# A nanobody against a DUF4326 domain-containing protein

A lysine projects from one helix of this target, a DUF4326 domain-containing protein, offering a charged tip for hydrogen bonds and a long hydrocarbon stem for nonpolar contact. Around it lie an alanine-rich surface and the hydrophobic side chains of a neighbouring helix.

Target: MPAAPATAPHRVQLKRIKGWKMPENTVKIDRTTRWGNPFTPAACGSVAAAVANHAAWMKGALAAPDGAVPPSVEEIRGALRGRHLACWCALNGPCHADLMLKIANGR

Starting nanobody: QVQLVETGGGLVQPGGSLRLSCTASGFTFSTEYMTWYRQAPGKQRELVAVISSNGGYTNYTDSVRGRFTISRDNTKNMVYLQMNSLKPEDTAVYYCNVLTDLSWGQGTQVTVSS

This is the structural model for those sequences.
Amino acid sequence: MPAAPATAPHRVQLKRIKGWKMPENTVKIDRTTRWGNPFTPAACGSVAAAVANHAAWMKGALAAPDGAVPPSVEEIRGALRGRHLACWCALNGPCHADLMLKIANGR
Amino acid sequence: QVQLVETGGGLVQPGGSLRLSCTASGFTFSTEYMTWYRQAPGKQRELVAVISSNGGYTNYTDSVRGRFTISRDNTKNMVYLQMNSLKPEDTAVYYCNVLTDLSWGQGTQVTVSS
């Protein structure tokens, strides 16, 4: 297993500003990747609602709009354990990254 | 471990009211967003309401907006759902949940019937 980072795995907010670079040991989990949340804030009415629907989808209680199947716990652990997870969501609000971090690094 | 216990469900006539409660333990309640979901027979579980960690932000699915109110008491680790003007289509098992855990509680049944 790779050495733990200087800080525990955490959320990173993606930015579209000049000079910003993604930190080392960081994986994008936005909708351009397989780790993305298929529930958009526009469709759900808010960021919090979209994150809640993602969580229900991950738990098998809600189908995605496009029929997407959630990645398995094993897939998430294999790809994301020990990594920082980057998404566009503001750090002071909810993000599907919060659940993904717990799954990837749990137990 | 996360434990969430829903109570307060029951049988009520259309137009009536119920207050659901959720007792939470096993995590730092005051830092987490909390949610209510419901599942009617033969349907998928749907989001009903969400509340931010300090209670300052709330949001609701359209079908309950103006009738249901989510609230929380961080000193008691409790989340509530006040349900007014109940309709038969509100009949469901109601689940309290935290966004960062994979488990479900047992839920509490709400039945709205004349």
């Amino acid at each position: 297993m790779p050495a733990a980072p200087a800080t525990a795995p955490h959320r990173v907010q993606l930015k579209r500003i000049k000079g910003w670079k993604m930190p080392e040991n960081t994986v994008k989990i936005d909708r351009t990747t397989r780790w993305g949340n298929p529930f958009t804030p526009a469709a759900c009415g808010s960021v919090a609602a979209a994150v809640a629907n993602h969580a229900a989808w991950m738990k098998g209680a809600l189908a995605a709009p496009d029929g997407a199947v959630p990645p398995s716990v094993e897939e998430i652990r294999g790809a994301l354990r020990g990594r920082h997870l980057a998404c566009w969501c503001a750090l002071n609000g909810p993000c599907h990254a919060d659940l993904m971090l717990k799954i990837a690094n749990g137990r | 471990q996360v434990q969430l216990v829903e109570t307060g469900g029951g049988l009520v006539q259309p137009g009536g009211s119920l207050r659901l409660s959720c007792t939470a333990s096993g995590f730092t309640f005051s830092t987490e967003y909390m949610t209510w979901y419901r599942q009617a027979p033969g349907k998928q579980r749907e989001l009903v309401a969400v509340i931010s960690s300090n209670g300052g932000y709330t949001n609701y699915t359209d079908s309950v907006r103006g009738r249901f109110t989510i609230s929380r008491d961080n000193t008691k680790n409790m989340v509530y759902l006040q349900m007014n003007s109940l309709k038969p289509e509100d009949t469901a098992v109601y689940y309290c949940n935290v966004l960062t855990d994979l488990s479900w509680g047992q839920g509490t049944q709400v039945t709205v019937s004349s």

Every structure and binding outcome here came from computation rather than measurement. Residues are numbered sequentially along each chain, not by an antibody scheme. Substitutions always refer to the binder, and each mutant was built on and compared with the current lead, initially the starting nanobody.

## CDR1, CDR2 and the alanine-rich surface

Where p.Tyr33Ile and p.Val50Glu were made together, predicted affinity fell steeply. Tyr33 in CDR1 had rested against target Ala48 and Pro94, and Val50 in CDR2 against Ala48. The mutant could not be placed reliably, so its contacts are unknown. Losing a ring and putting a charge beside alanine could each have been costly.

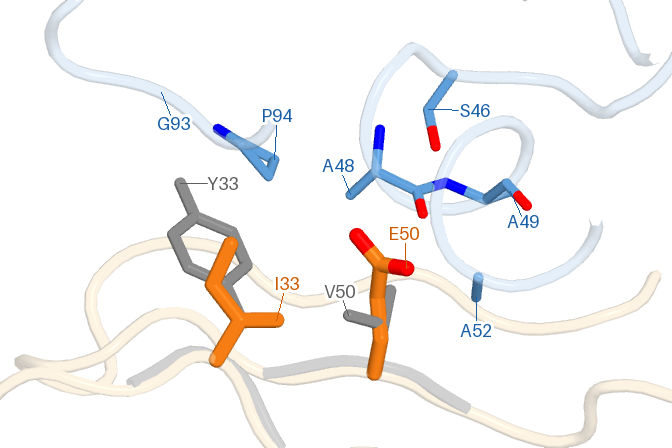
The p.Tyr33Ile and p.Val50Glu mutant overlaid on the earlier pose near target Ala48 and Pro94, with old side chains gray, new ones orange and target residues blue. These views use one predicted model apiece and draw its polar contacts as dashes; only those that persist from model to model count as bonds in the text.

## CDR3 and the helices

Swapped into the current lead, p.Leu99Ala and p.Leu102Tyr greatly impaired predicted binding. Binder Leu99 had covered target Val51 and Ala52, while binder Leu102 nestled among target Met58, Lys59, Leu99 and Ile103. No dependable pose emerged. Alanine may have left a gap, or tyrosine may have crowded its nonpolar neighbours.

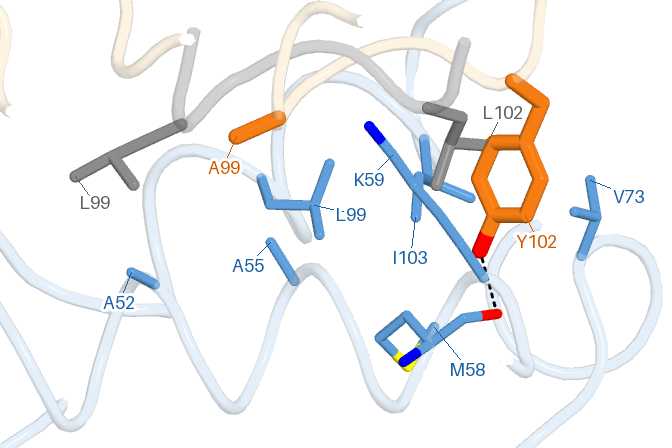
Substitutions p.Leu99Ala and p.Leu102Tyr near target Ala52, Met58 and Ile103.

Bearing p.Thr100Gly, the binder was predicted to bind far less strongly. Thr100 had leaned on target Asp98 and Lys102, hydrogen-bonding to the latter. The mutant's position was uncertain, but glycine removes the side chain and loosens the backbone, either of which could have unsettled CDR3.

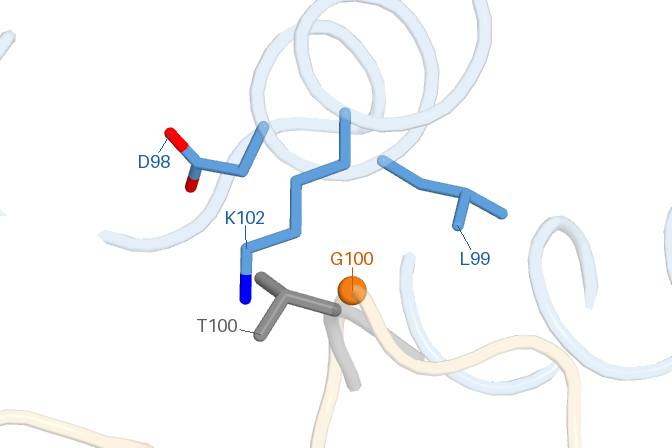
Substitution p.Thr100Gly beside target Asp98 and Lys102.

With p.Tyr33Ser and p.Leu99Gln, computed affinity dropped sharply. Both replaced side chains that had covered nonpolar target residues, Ala48 and Pro94 for the tyrosine and Val51 and Ala52 for the leucine. Polar replacements probably suited these surfaces poorly, although no trustworthy complex was obtained.

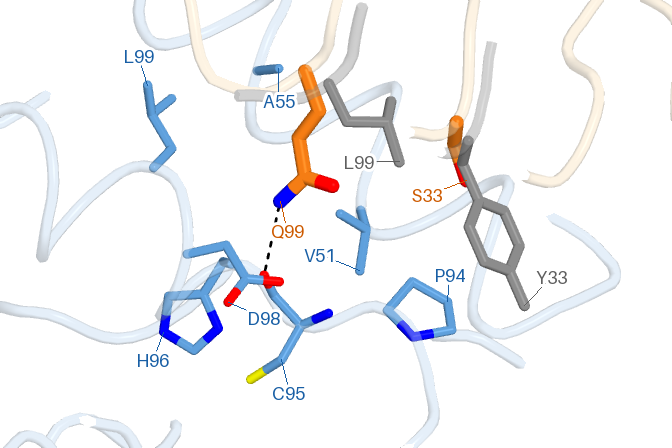
Substitutions p.Tyr33Ser and p.Leu99Gln near target Val51 and Pro94.

Introduced alone, p.Thr100Val weakened predicted binding, and the pose was unresolved. Valine has nearly threonine's shape but carries a methyl in place of the hydroxyl. That suggests a small polar group was useful beside the charges of target Asp98 and Lys102.

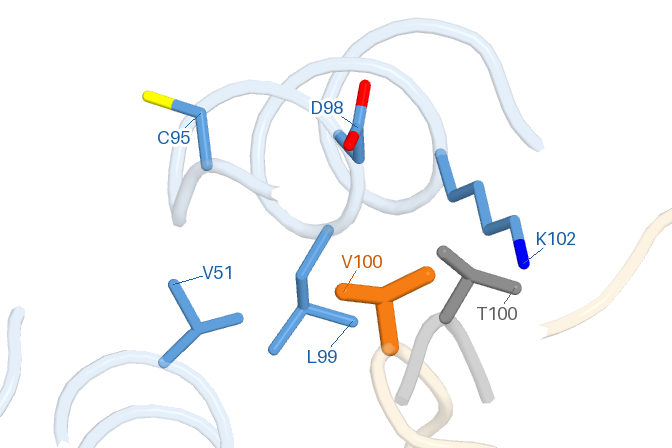
Substitution p.Thr100Val near target Asp98, Leu99 and Lys102.

Carrying p.Thr35Leu and p.Thr100Glu, the binder was expected to hold the target less strongly. Thr35 in CDR1 had only grazed target Ala52, and leucine added considerable bulk. Glutamate could in principle pair with target Lys102, but might also be repelled by Asp98. The model was too uncertain to decide.

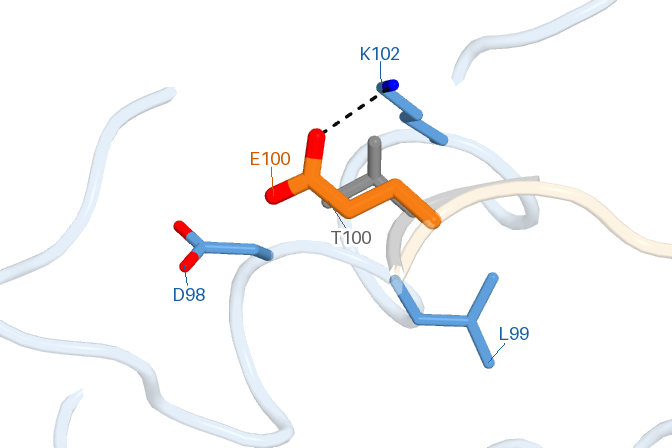
Substitution p.Thr100Glu beside target Asp98 and Lys102.

Where p.Thr100Tyr accompanied p.Leu102Glu, modelled affinity plunged. No credible placement was found. A large ring replaced the compact threonine near target Asp98, and a carboxylate replaced the leucine beside target Met58 and Ile103, where shedding its bound water would probably be expensive.

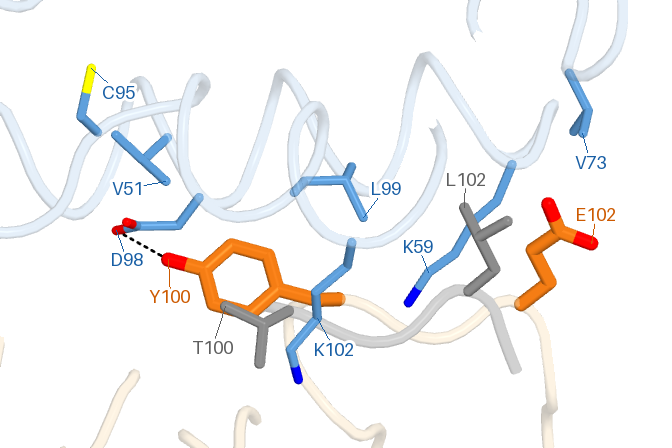
Substitutions p.Thr100Tyr and p.Leu102Glu near target Lys59, Asp98 and Lys102.

## Around target Lys59

Placed in the current lead, p.Asn97Ile and p.Asp101Tyr impaired predicted binding. Asn97 had hydrogen-bonded to target Lys59, as had the backbone of Asp101. Isoleucine's side chain cannot make such a bond, and tyrosine removed a negative charge near the lysine. Without a reliable pose, both explanations remained tentative.

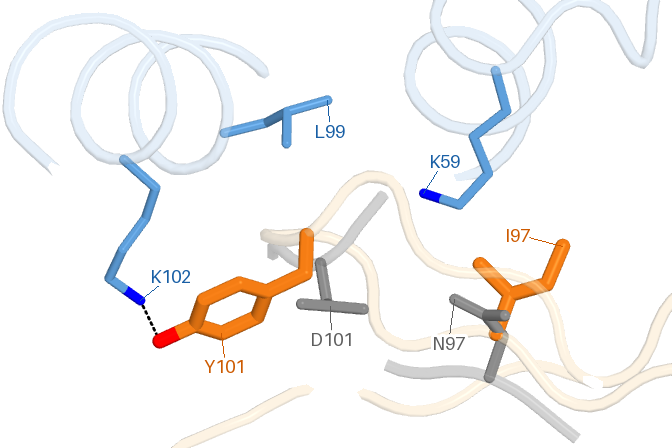
Substitutions p.Asn97Ile and p.Asp101Tyr around target Lys59.

Bearing p.Asp101Glu and p.Leu102Phe, the binder was predicted to bind less strongly. The former kept the charge near target Lys59, and the latter kept a hydrophobic group by target Met58 and Ile103. Both enlarged the side chain, so shape may have mattered, though the new contacts could not be established.

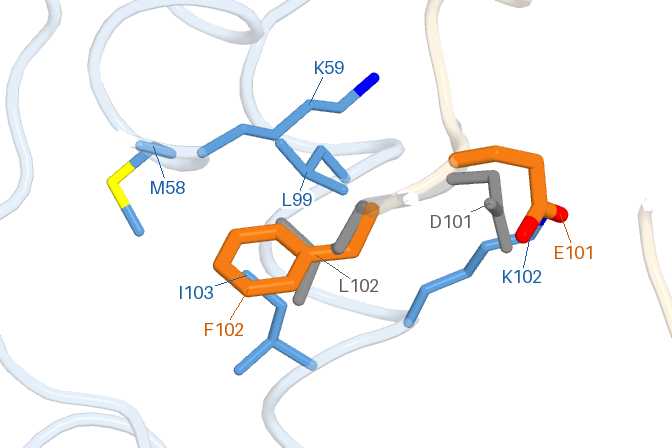
Substitutions p.Asp101Glu and p.Leu102Phe near target Met58, Lys59 and Ile103.

## CDR2 and target Ser46

Where p.Tyr57Asp was made, predicted affinity climbed steeply. Tyr57 had hydrogen-bonded to Ser46 in a target loop, whereas aspartate made no lasting contact. Binder Asn59 also lost its bond to Ser46, while the backbone of binder Val98 gained one to target Lys59. Removing the ring may have let the nanobody settle differently, but the contacts do not explain so large a gain. This mutant became the current lead.

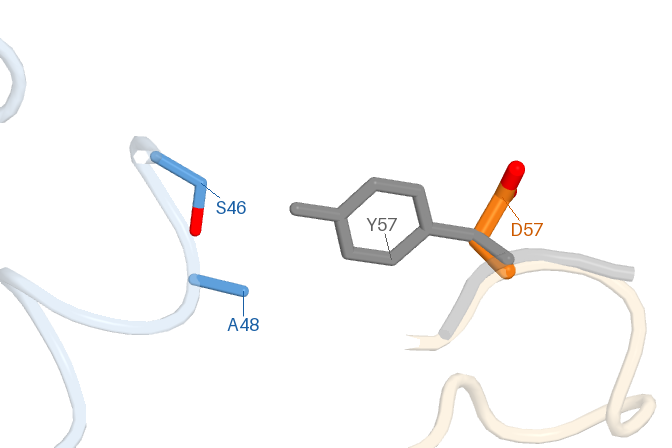
Substitution p.Tyr57Asp near target Ser46 and Ala48.

## CDR3 between target Met58 and Lys102

Swapped into this new lead, p.Thr100Glu and p.Asp101Leu severely impaired predicted binding. Thr100 had by now touched only target Asp98. Glutamate instead formed a salt bridge with target Lys102, and Leu101 kept the backbone bond to target Lys59. However, binder Leu99 left target Val51 and Ala52 for Asp98, and binder Leu102 lost target Met58. The new charge pair apparently could not repay the disturbed hydrophobic packing.

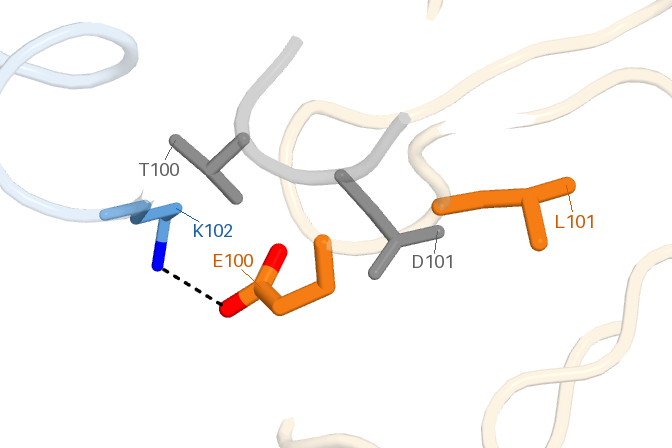
Substitutions p.Thr100Glu and p.Asp101Leu by target Lys102, with the old binder overlaid on the new pose.

With p.Leu102Ser alone, the binder was expected to bind far less strongly. Leucine had reached target Met58 and Ile103, but serine touched only Lys59. Binder Asn97 and Val98 lost their bonds to that lysine, and binder Glu32 lost its salt bridge to target Lys102. Despite new contacts from binder Asn59 and Leu99, these losses suggest that Leu102 anchored the wider interface.

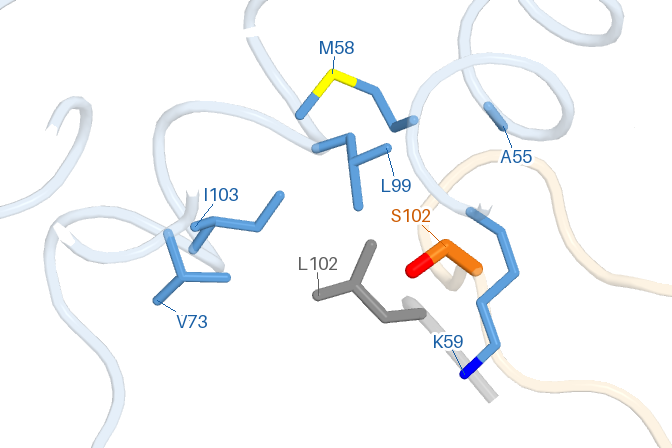
Substitution p.Leu102Ser among target Met58, Lys59 and Ile103.

Where p.Glu32Leu joined p.Leu102Arg, computed affinity fell heavily, and no convincing pose remained. Leucine could not preserve Glu32's salt bridge to target Lys102. Arginine brought a positive charge to the hydrophobic patch at target Met58 and Ile103, close to Lys59. Either could account for the loss.

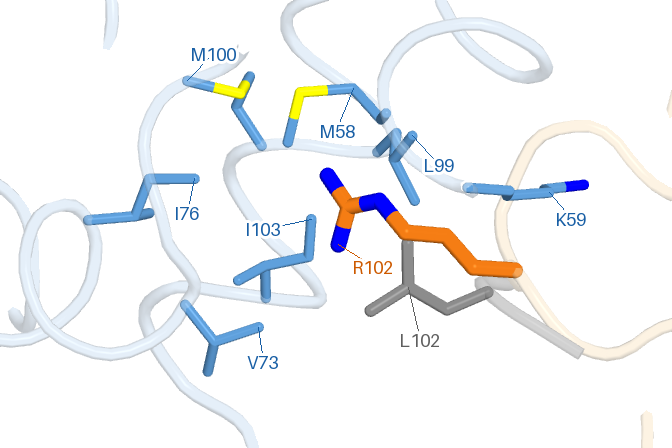
Substitution p.Leu102Arg overlaid on the earlier pose near target Met58, Lys59 and Ile103.

## The helix face at target Val51 and Ala52

Added to the current lead, p.Thr35Val and p.Asn97Ser boosted predicted binding. Valine sat against target Ala52, which threonine had merely brushed, plausibly because a methyl suits alanine better than a hydroxyl does. Serine retained the hydrogen bond to target Lys59, and binder Asn59 regained its bond to target Ser46. Neither substitution was tested alone, and both were carried forward.

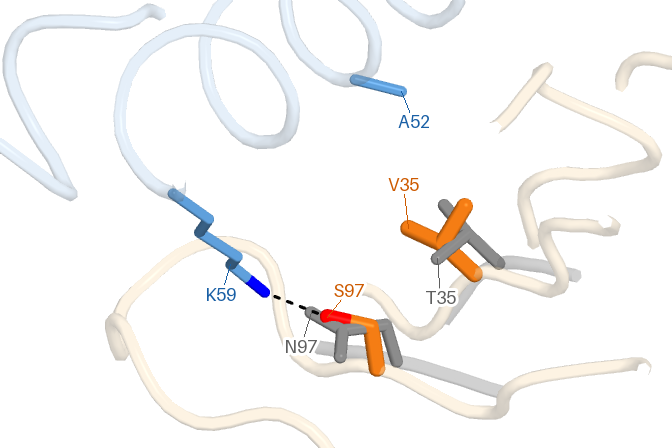
Substitutions p.Thr35Val and p.Asn97Ser beside target Ala52 and Lys59.

Bearing p.Leu99Tyr and p.Leu102Trp, the binder was predicted to bind much less strongly. Tyrosine kept target Val51, gave up Ala52, reached Pro94 and hydrogen-bonded to Asp98. Tryptophan kept target Met58 and Ile103 but exchanged Leu99 for Val73. Binder Asn59 again lost its bond to target Ser46. The rings reached new partners, but their bulk may have strained the fit.

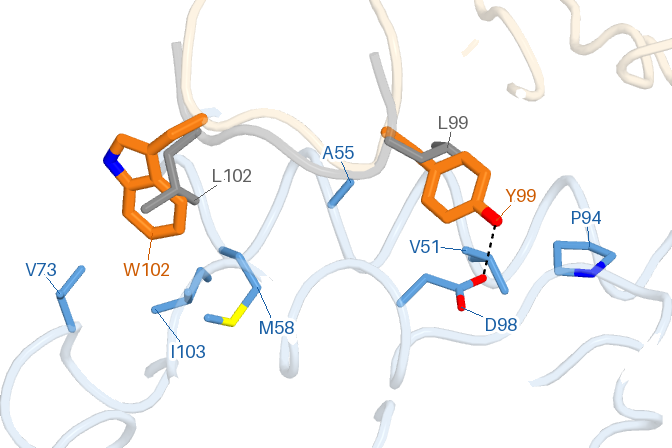
Substitutions p.Leu99Tyr and p.Leu102Trp near target Val51, Met58, Asp98 and Ile103.

Where p.Leu99Val was made, predicted affinity was essentially preserved. The shorter side chain kept target Val51 but no longer reached Ala52, suggesting that the latter contact was dispensable here. The current lead was retained.

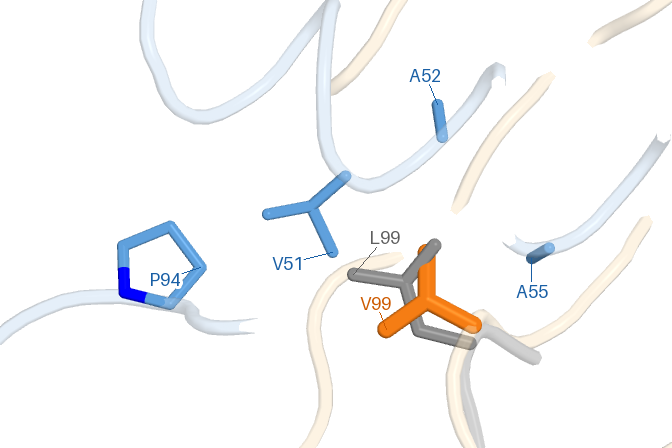
Substitution p.Leu99Val near target Val51 and Ala52.

## The interface as a whole

The best design combined p.Thr35Val, p.Tyr57Asp and p.Asn97Ser. It had a confidently modelled interface and was predicted to bind far better than the starting nanobody.

Final nanobody: QVQLVETGGGLVQPGGSLRLSCTASGFTFSTEYMVWYRQAPGKQRELVAVISSNGGDTNYTDSVRGRFTISRDNTKNMVYLQMNSLKPEDTAVYYCSVLTDLSWGQGTQVTVSS

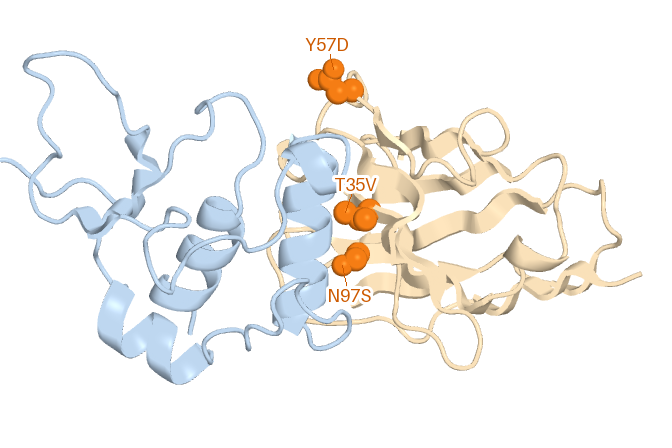
The final complex, with the target pale blue, the binder pale orange and side chains that differ from the start shown as orange spheres.

The predictions favor moderately sized aliphatic side chains against this target's nonpolar surfaces: binder Leu102 against target Met58, Leu99 and Ile103, leucine or valine at binder position 99 against target Val51, and Val35 against target Ala52. Binder Tyr33 and Val50 covered target Pro94 and Ala48, though neither was tested alone. The framework, left unchanged, contributed Tyr37, Gln44, Arg45, Leu47 and Trp104 along the target's stretch from Ala49 to Ala63.

Among polar positions, the predictions favor Ser97 and the Asp101 backbone bonding to target Lys59, Glu32 pairing with target Lys102, Thr100 beside target Asp98, and aspartate over tyrosine at binder position 57. They argue against replacing Thr100 and against serine at binder position 102. More tentatively, since these came in paired substitutions, they discourage charges at 102, rings at 99 or 102, and any new polar bond that comes at the expense of hydrophobic fit.